An arginine projects from a helix of the target, its long, charged side chain flanked by small alanines, with a glycine one turn farther on. The target is a TetR transcriptional regulator CgmR-like C-terminal domain-containing protein from Stenotrophomonas, possibly a single domain of it, and its partner is a 94-residue minibinder. All structures and effects on binding described here are computed rather than measured.

The target sequence: MSRPFPLLSTTEPANVPALASALTEFDRAVQALIAQDPDAYGRFSRAYVTAIFRACLLPPEPGAGTPRGRPDPEVAQALKQWIQAQLQLHPGEGDDHRLTAARRAAHGFWLQSMACPIDGDGQPRAARLLEGLLALTRPL

The starting binder: SKELFKEFKNFEELKELLFKLWKELLELSGKNGFIDDKVVSIILRMSDVIEEVFFNDDDDDPEKIIKKMRKVIKEAEKVLRYIKEKEDDDDDDD

Here is the predicted structure of the unmutated complex.
């Protein structure tokens, strides 16, 4: 599969058509994970975390430029708006402290991957981080 | 000038330390299946500071954000000690 989430690797503002296409691909990945998940509690947040980690582990796109340590503000805003829309479709996940912590921790991982791209030594560590975040999304 | 250099240097050092502690908390939670409210609370508070650093486009007061980073880092270190003490107690009881 081609890189489904180029939003994580850009250092310049994405143009509107490219951003919309990237969000559509990201949304498709998240919805597929939701459809496969039998556990209703945390279903969206778990899918979101998984999709972010998978996107962060892809190799940087050629010509992506120098990492800045920050996402493009237009990209960050579009993702924030998309998350808000998803939370309206999944009642209770926005008010759940554990699910919110998991989603926000995925943003921290995303920011780290932009500042210091994950190499082969970092992939087993990223998998352990993902396991920890997924555990946070399960009911007590 | 000299004070500006000091604030910039402290910001990058605190950012690295914040991410290091945050990763350690997540790994310990996954390793132990740990669901303690203290761990969840500190992850949320660290995440709030991280979002302020990366989604706030108008924070022109670096001293204010540095103070927030220092506070949450100090609390994260306390929670890490708490987790390690619970691991020792559980091992002794088993």

The starting binder has no reliably predicted position on the target. With the replacement S47E, in its second helix, engagement likely remains steady. The glutamate is modelled against target R104 and A105, but this contact brings no evident advantage, and serine stays.

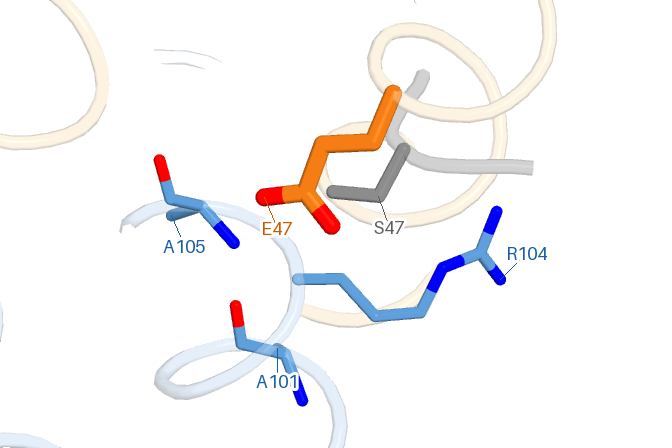
S47E beside target A101, R104 and A105, with the old side chain in gray, the new one in orange and target residues in blue. Each close-up shows one of several predicted models, with close polar atoms joined by dashes; a bond that most other predictions lack is treated as absent in the text.

The neighbouring replacement D48E is predicted to bring no change from the starting design. It lengthens the side chain while keeping the charge, and the binder's placement remains uncertain. It is set aside.

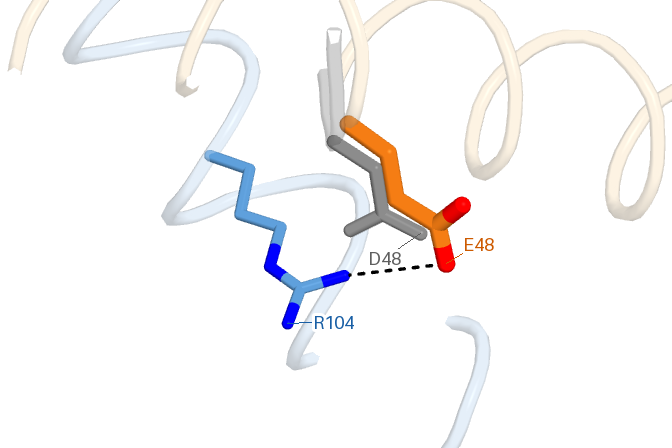
D48E with target R104.

After W22F, in the first helix, the binder is expected to hold the target about as tightly as before. The smaller aromatic ring rests on target A105 without apparent benefit, so tryptophan is retained.

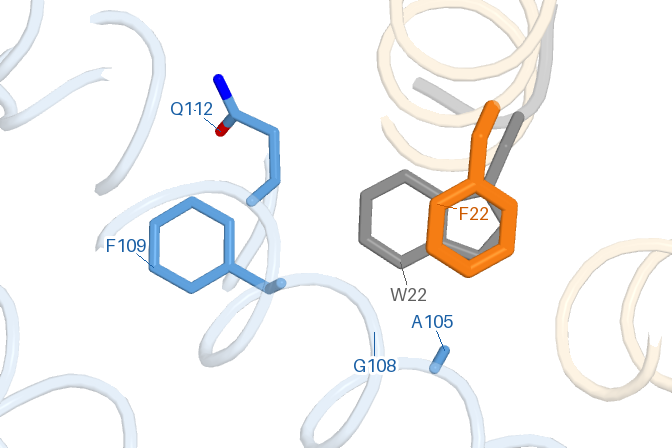
W22F with target A105, G108, F109 and Q112.

The double mutant E27D and V53Q likely engages the target much as the starting design does. Binder D27, in the first helix, finds no lasting partner, while Q53, in the second, only grazes target R70 and L111. Neither is kept.

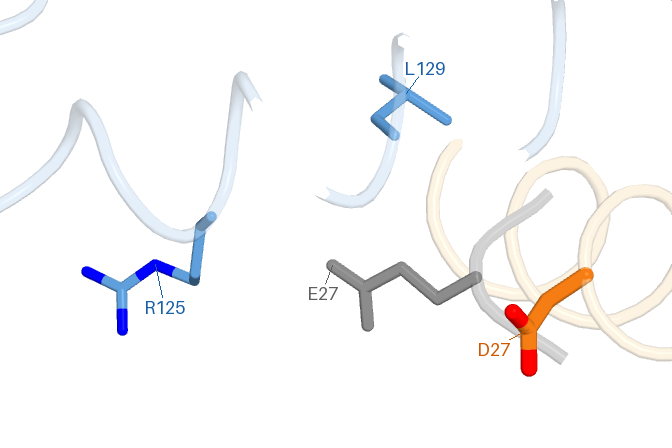
E27D with target R125 and L129.

Together, L26I and L44Y are a predicted improvement, and this mutant becomes the best design so far. The binder now takes a defined position, with I26 on its first helix against target L129, G132 and L133, and Y44 on its second against target H97, T100 and A101. Glycine and alanine leave room on a helix surface for a partner's larger side chains, and covering such spots may settle the binder. The credit cannot be divided between the replacements.

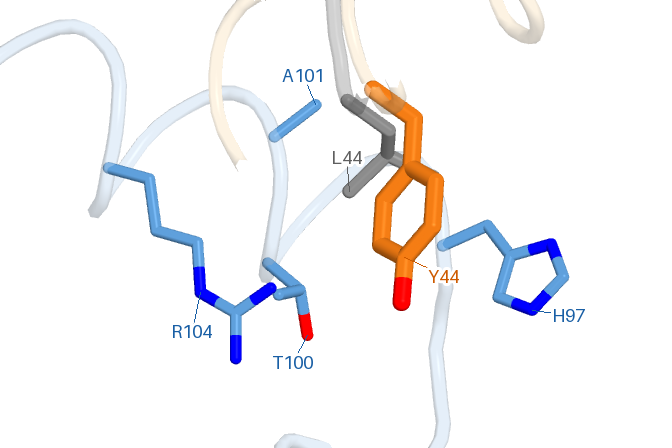
L44Y with target H97, T100, A101 and R104.

After Y44W, the binder is predicted to hold on more loosely than the best design so far. The tyrosine's fit against target H97, T100 and A101 gives way to an uncertain placement of the whole binder. The bulkier indole may not suit this patch, and tyrosine stays.

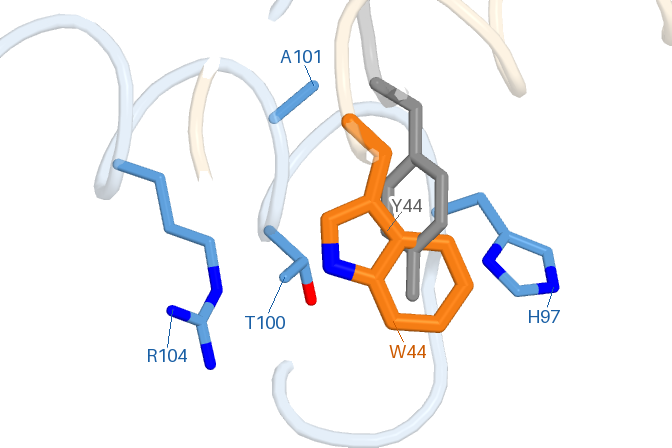
Y44W with target H97, T100, A101 and R104.

The F19A mutant's engagement likely remains steady. Phenylalanine on the first helix lies against target G108 and L111, whereas alanine touches Q112. Binder W22 also parts from target L129, and binder S47 from target A101. The ring seems dispensable at this stage, but its removal gains nothing and is not carried forward.

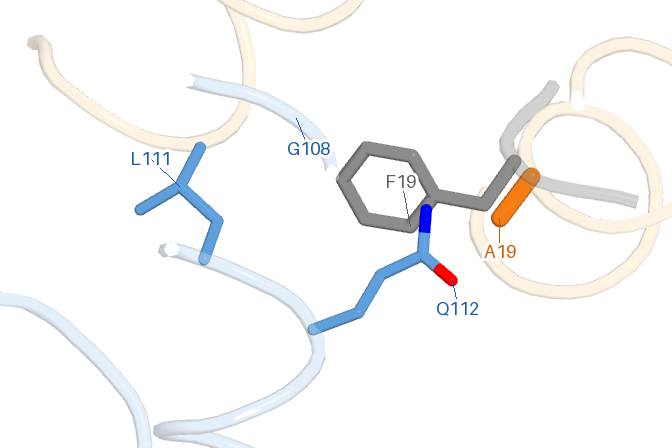
F19A with target G108, L111 and Q112.

For E24N, also in the first helix, the prediction is no change from the best design so far. Glutamate only brushes target R125, while asparagine forms a hydrogen bond to it, and binder W22 loses touch with target L129. The gain and loss may cancel, or the bond may be worth little in competition with water. E24 remains.

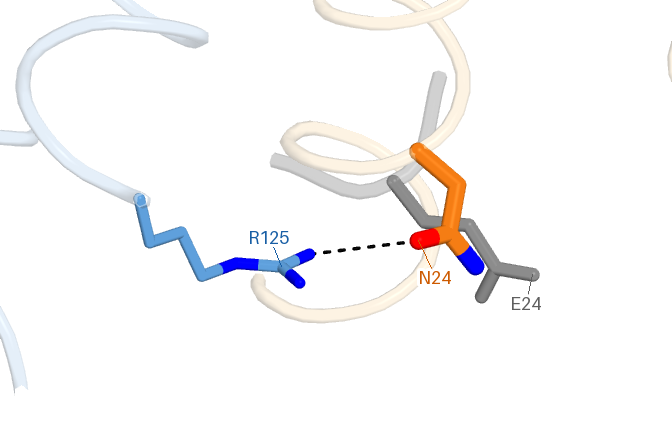
E24N with target R125.

After D48N, the binder is predicted to hold the target more tightly, and the replacement is kept. A salt bridge to target R104 becomes a neutral hydrogen bond, and binder S47 loses its hydrogen bond to the backbone of target A101. Meanwhile F34, in a binder loop, settles onto target G132, A135 and L136. This added nonpolar packing may outweigh the lost charge pairing, which would put the benefit well away from the replaced residue.

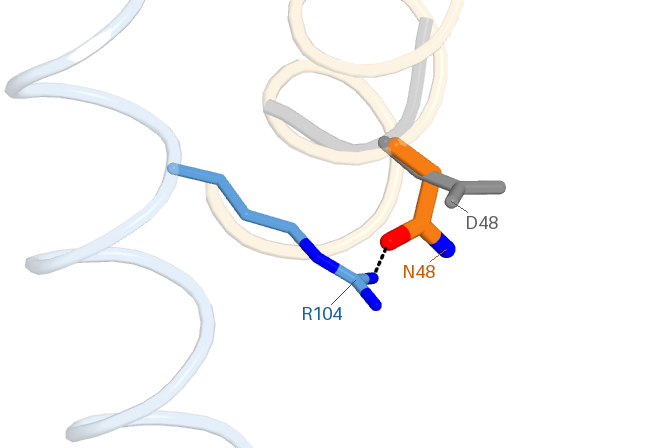
D48N with target R104.

The F54A mutant's engagement likely fades. At the end of the second helix, phenylalanine lies among target P71, L79, H107, W110 and L111, a largely hydrophobic cluster, of which alanine reaches only L111. Binder F34 also leaves its patch. Less buried nonpolar surface is the probable cause, and F54 is retained.

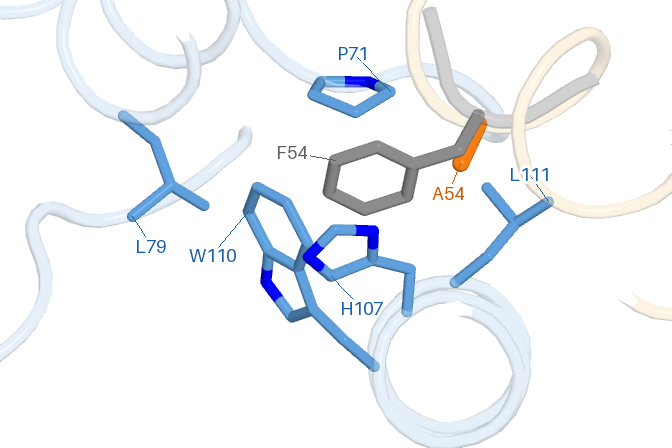
F54A with target P71, L79, H107, W110 and L111.

I26Y is predicted to be a large regression from the best design so far. Isoleucine spans target L129, G132 and L133, but tyrosine keeps only G132. Binder W22 trades target G108 and F109 for L133, and binder F19 loses target L111. The long, polar-tipped ring apparently cannot sit where the compact branched chain does, and disturbs its neighbours. Isoleucine stays.

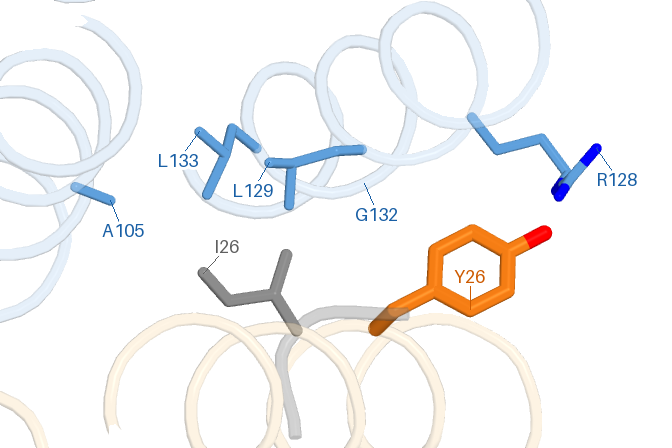
I26Y with target A105, R128, L129, G132 and L133.

After F34A and Y44K together, the binder is expected to hold on far more loosely, and both are discarded. Alanine in the loop gives up target G132, A135 and L136. Lysine still reaches target H97 and A101 but not T100, and brings a positive charge near R104. Binder S47 loses target A101, although I50 gains target G108. Either missing ring could explain much of the decline.

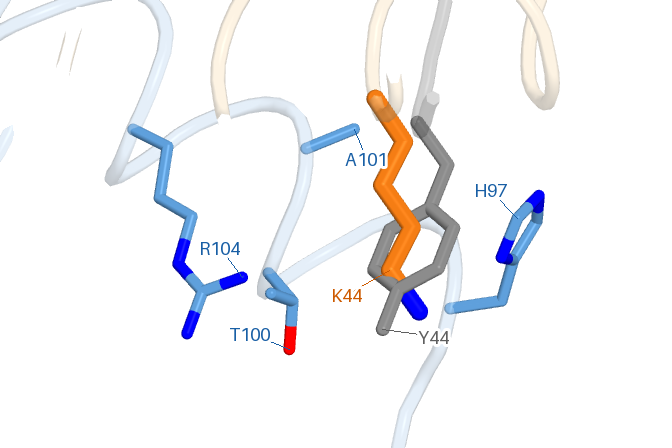
Y44K with target H97, T100, A101 and R104.

When Y44W is made in the design that now carries N48, engagement likely fades sharply. Tryptophan touches target H97 and A101 but misses T100. Binder S47 regains its hydrogen bond to the backbone of target A101, yet F34 comes away from target G132, A135 and L136. Accommodating the larger ring seems to cost packing elsewhere, and tyrosine is again retained.

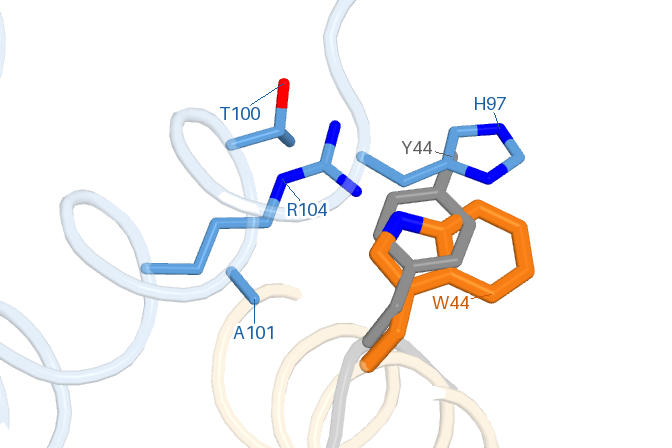
Y44W beside target H97, T100, A101 and R104.

F54L is a predicted regression and is dropped. Leucine keeps target H107 and L111 but falls short of P71, L79 and W110. Binder F19 also loses target G108, and binder V53 loses target L111. Taken with the alanine mutant, this suggests that hydrophobicity alone is insufficient here and that the ring's reach or flat shape matters.

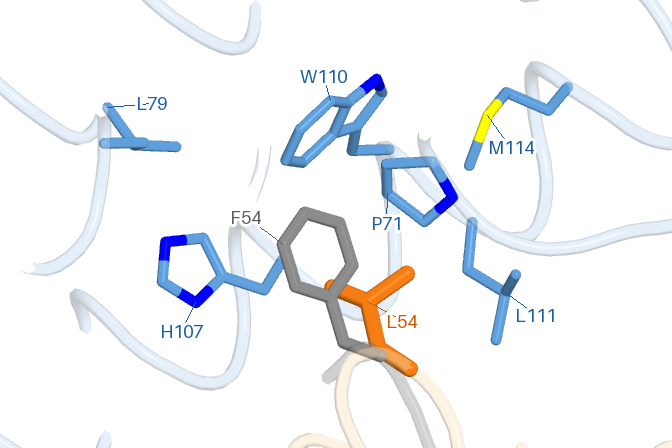
F54L with target P71, L79, H107, W110, L111 and M114.

After I50M, in the second helix, the modelled hold is looser than that of the best design so far. Isoleucine only skims target R104, H107, G108 and L111, while methionine presses on G108. Binder K23 loses a hydrogen bond to target Q112, and S47 separates from target A101. The longer chain may nudge the surfaces apart, and isoleucine is kept.

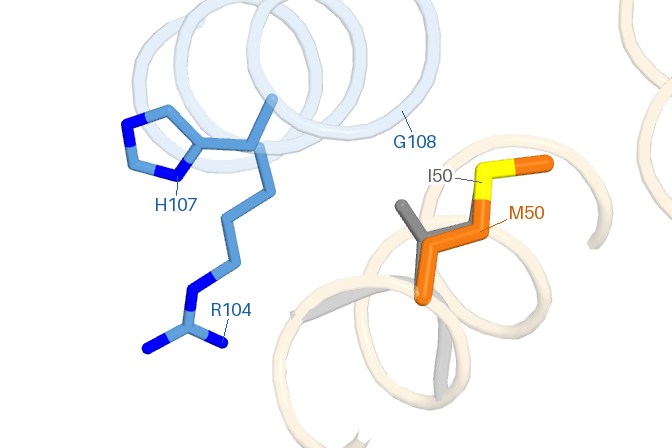
I50M with target R104, H107 and G108.

The K20E mutant's engagement likely intensifies, making it the best design so far. Lysine at this first-helix position has no stable partner on the target, whereas glutamate forms a salt bridge with R125. Binder K23 now lies against that arginine too. Reversing the charge plausibly adds attraction while making the approach of the positive K23 easier to tolerate.

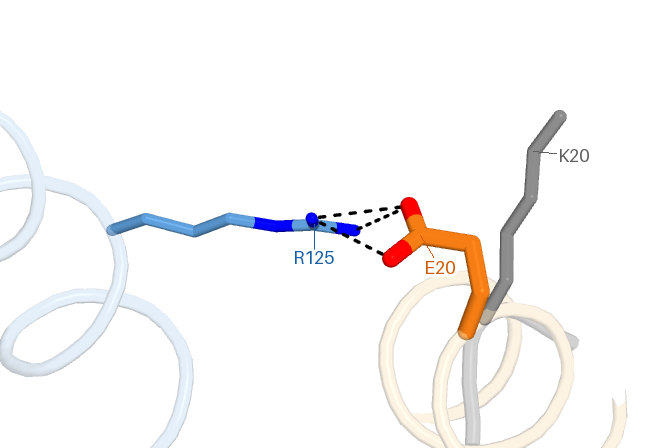
K20E with target R125.

F55V, in the loop after the second helix, is a predicted improvement and is carried forward. Phenylalanine rests on target A76, K80 and H107, while valine makes no persistent contact, and the binder shifts. Its E27 now lies along target R128 and forms a salt bridge with it, and its I35 meets target A135. In exchange, binder K23 loses its hydrogen bond to target Q112, and binder S47 and E51 lose their packing on target A101 and R104, respectively. Removing the ring may free the binder to find a better overall fit.

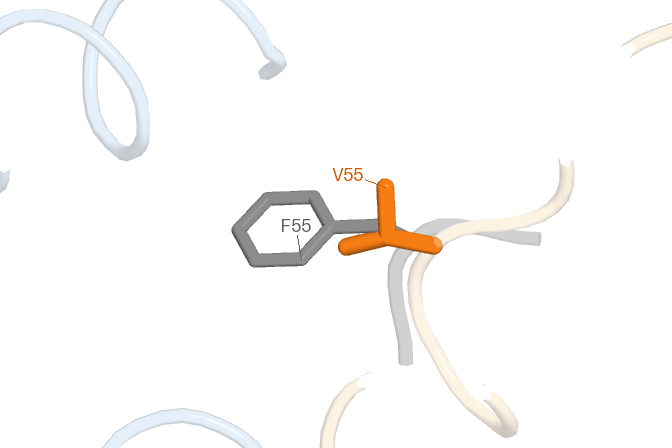
F55V with the old binder laid onto the new pose, and no target residue near enough to be drawn.

After V40A and V55F together, the binder is predicted to hold on far more loosely, and neither is kept. Binder V40, in the second helix, rests on target H97 and R98, which alanine fails to reach. The restored F55 returns to target A76, K80 and H107, and binder E51 gains packing on target R104 and a hydrogen bond to H107. However, binder E27 loses target R128, and W22 loses target F109. Undoing F55V probably explains part of the decline and shortening V40 may add to it, although V40A is not tested alone.

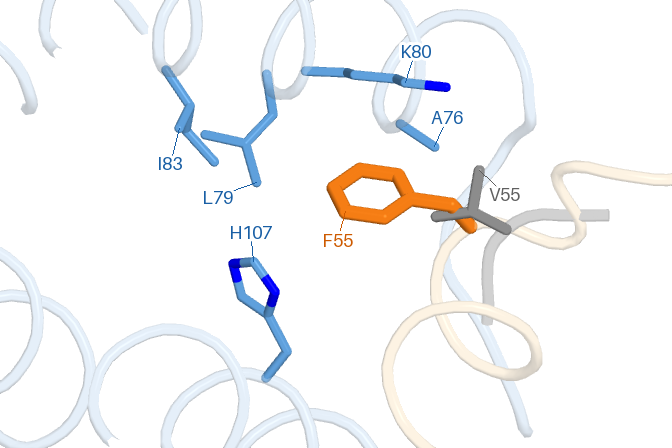
V55F with target A76, L79, K80, I83 and H107, the old binder laid onto the new pose.

The best design overall carries K20E, L26I, L44Y, D48N and F55V. It is predicted to bind far better than the starting design, with a confidently modelled interface.

Its sequence: SKELFKEFKNFEELKELLFELWKELIELSGKNGFIDDKVVSIIYRMSNVIEEVFVNDDDDDPEKIIKKMRKVIKEAEKVLRYIKEKEDDDDDDD

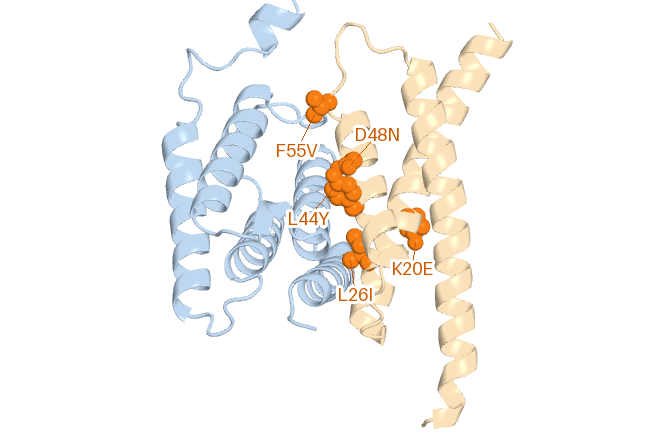
The whole final complex, with the target in pale blue, the binder in pale orange and side chains that differ from the start as orange spheres.

Against this target, the predictions favor closely fitted nonpolar side chains on both contacting helices of the binder. Position 26 suits a compact branched residue against target L129, G132 and L133, and position 44 a tyrosine over target T100, A101 and R104. Position 54 favors phenylalanine, which in the final complex lies on target L111, Q112 and A115. Supporting contacts come from binder W22 on target A105 and F109, I35 on A135 and L136, and V40 on H97 and R98, though their individual worth is less certain.

The target's arginines call for polar partners chosen by position. Binder E20 and E27 pair with target R125, and E27 also with R128. Target R104 takes a salt bridge from binder E51, while at binder position 48 neutral asparagine is favored over aspartate.

The predictions disfavor tyrosine at binder position 26, tryptophan at 44, methionine at 50 and smaller aliphatic residues at 54. At 55 they prefer valine to phenylalanine even though the ring touches more of the target, so each contact is best judged by what it does to the rest of the interface.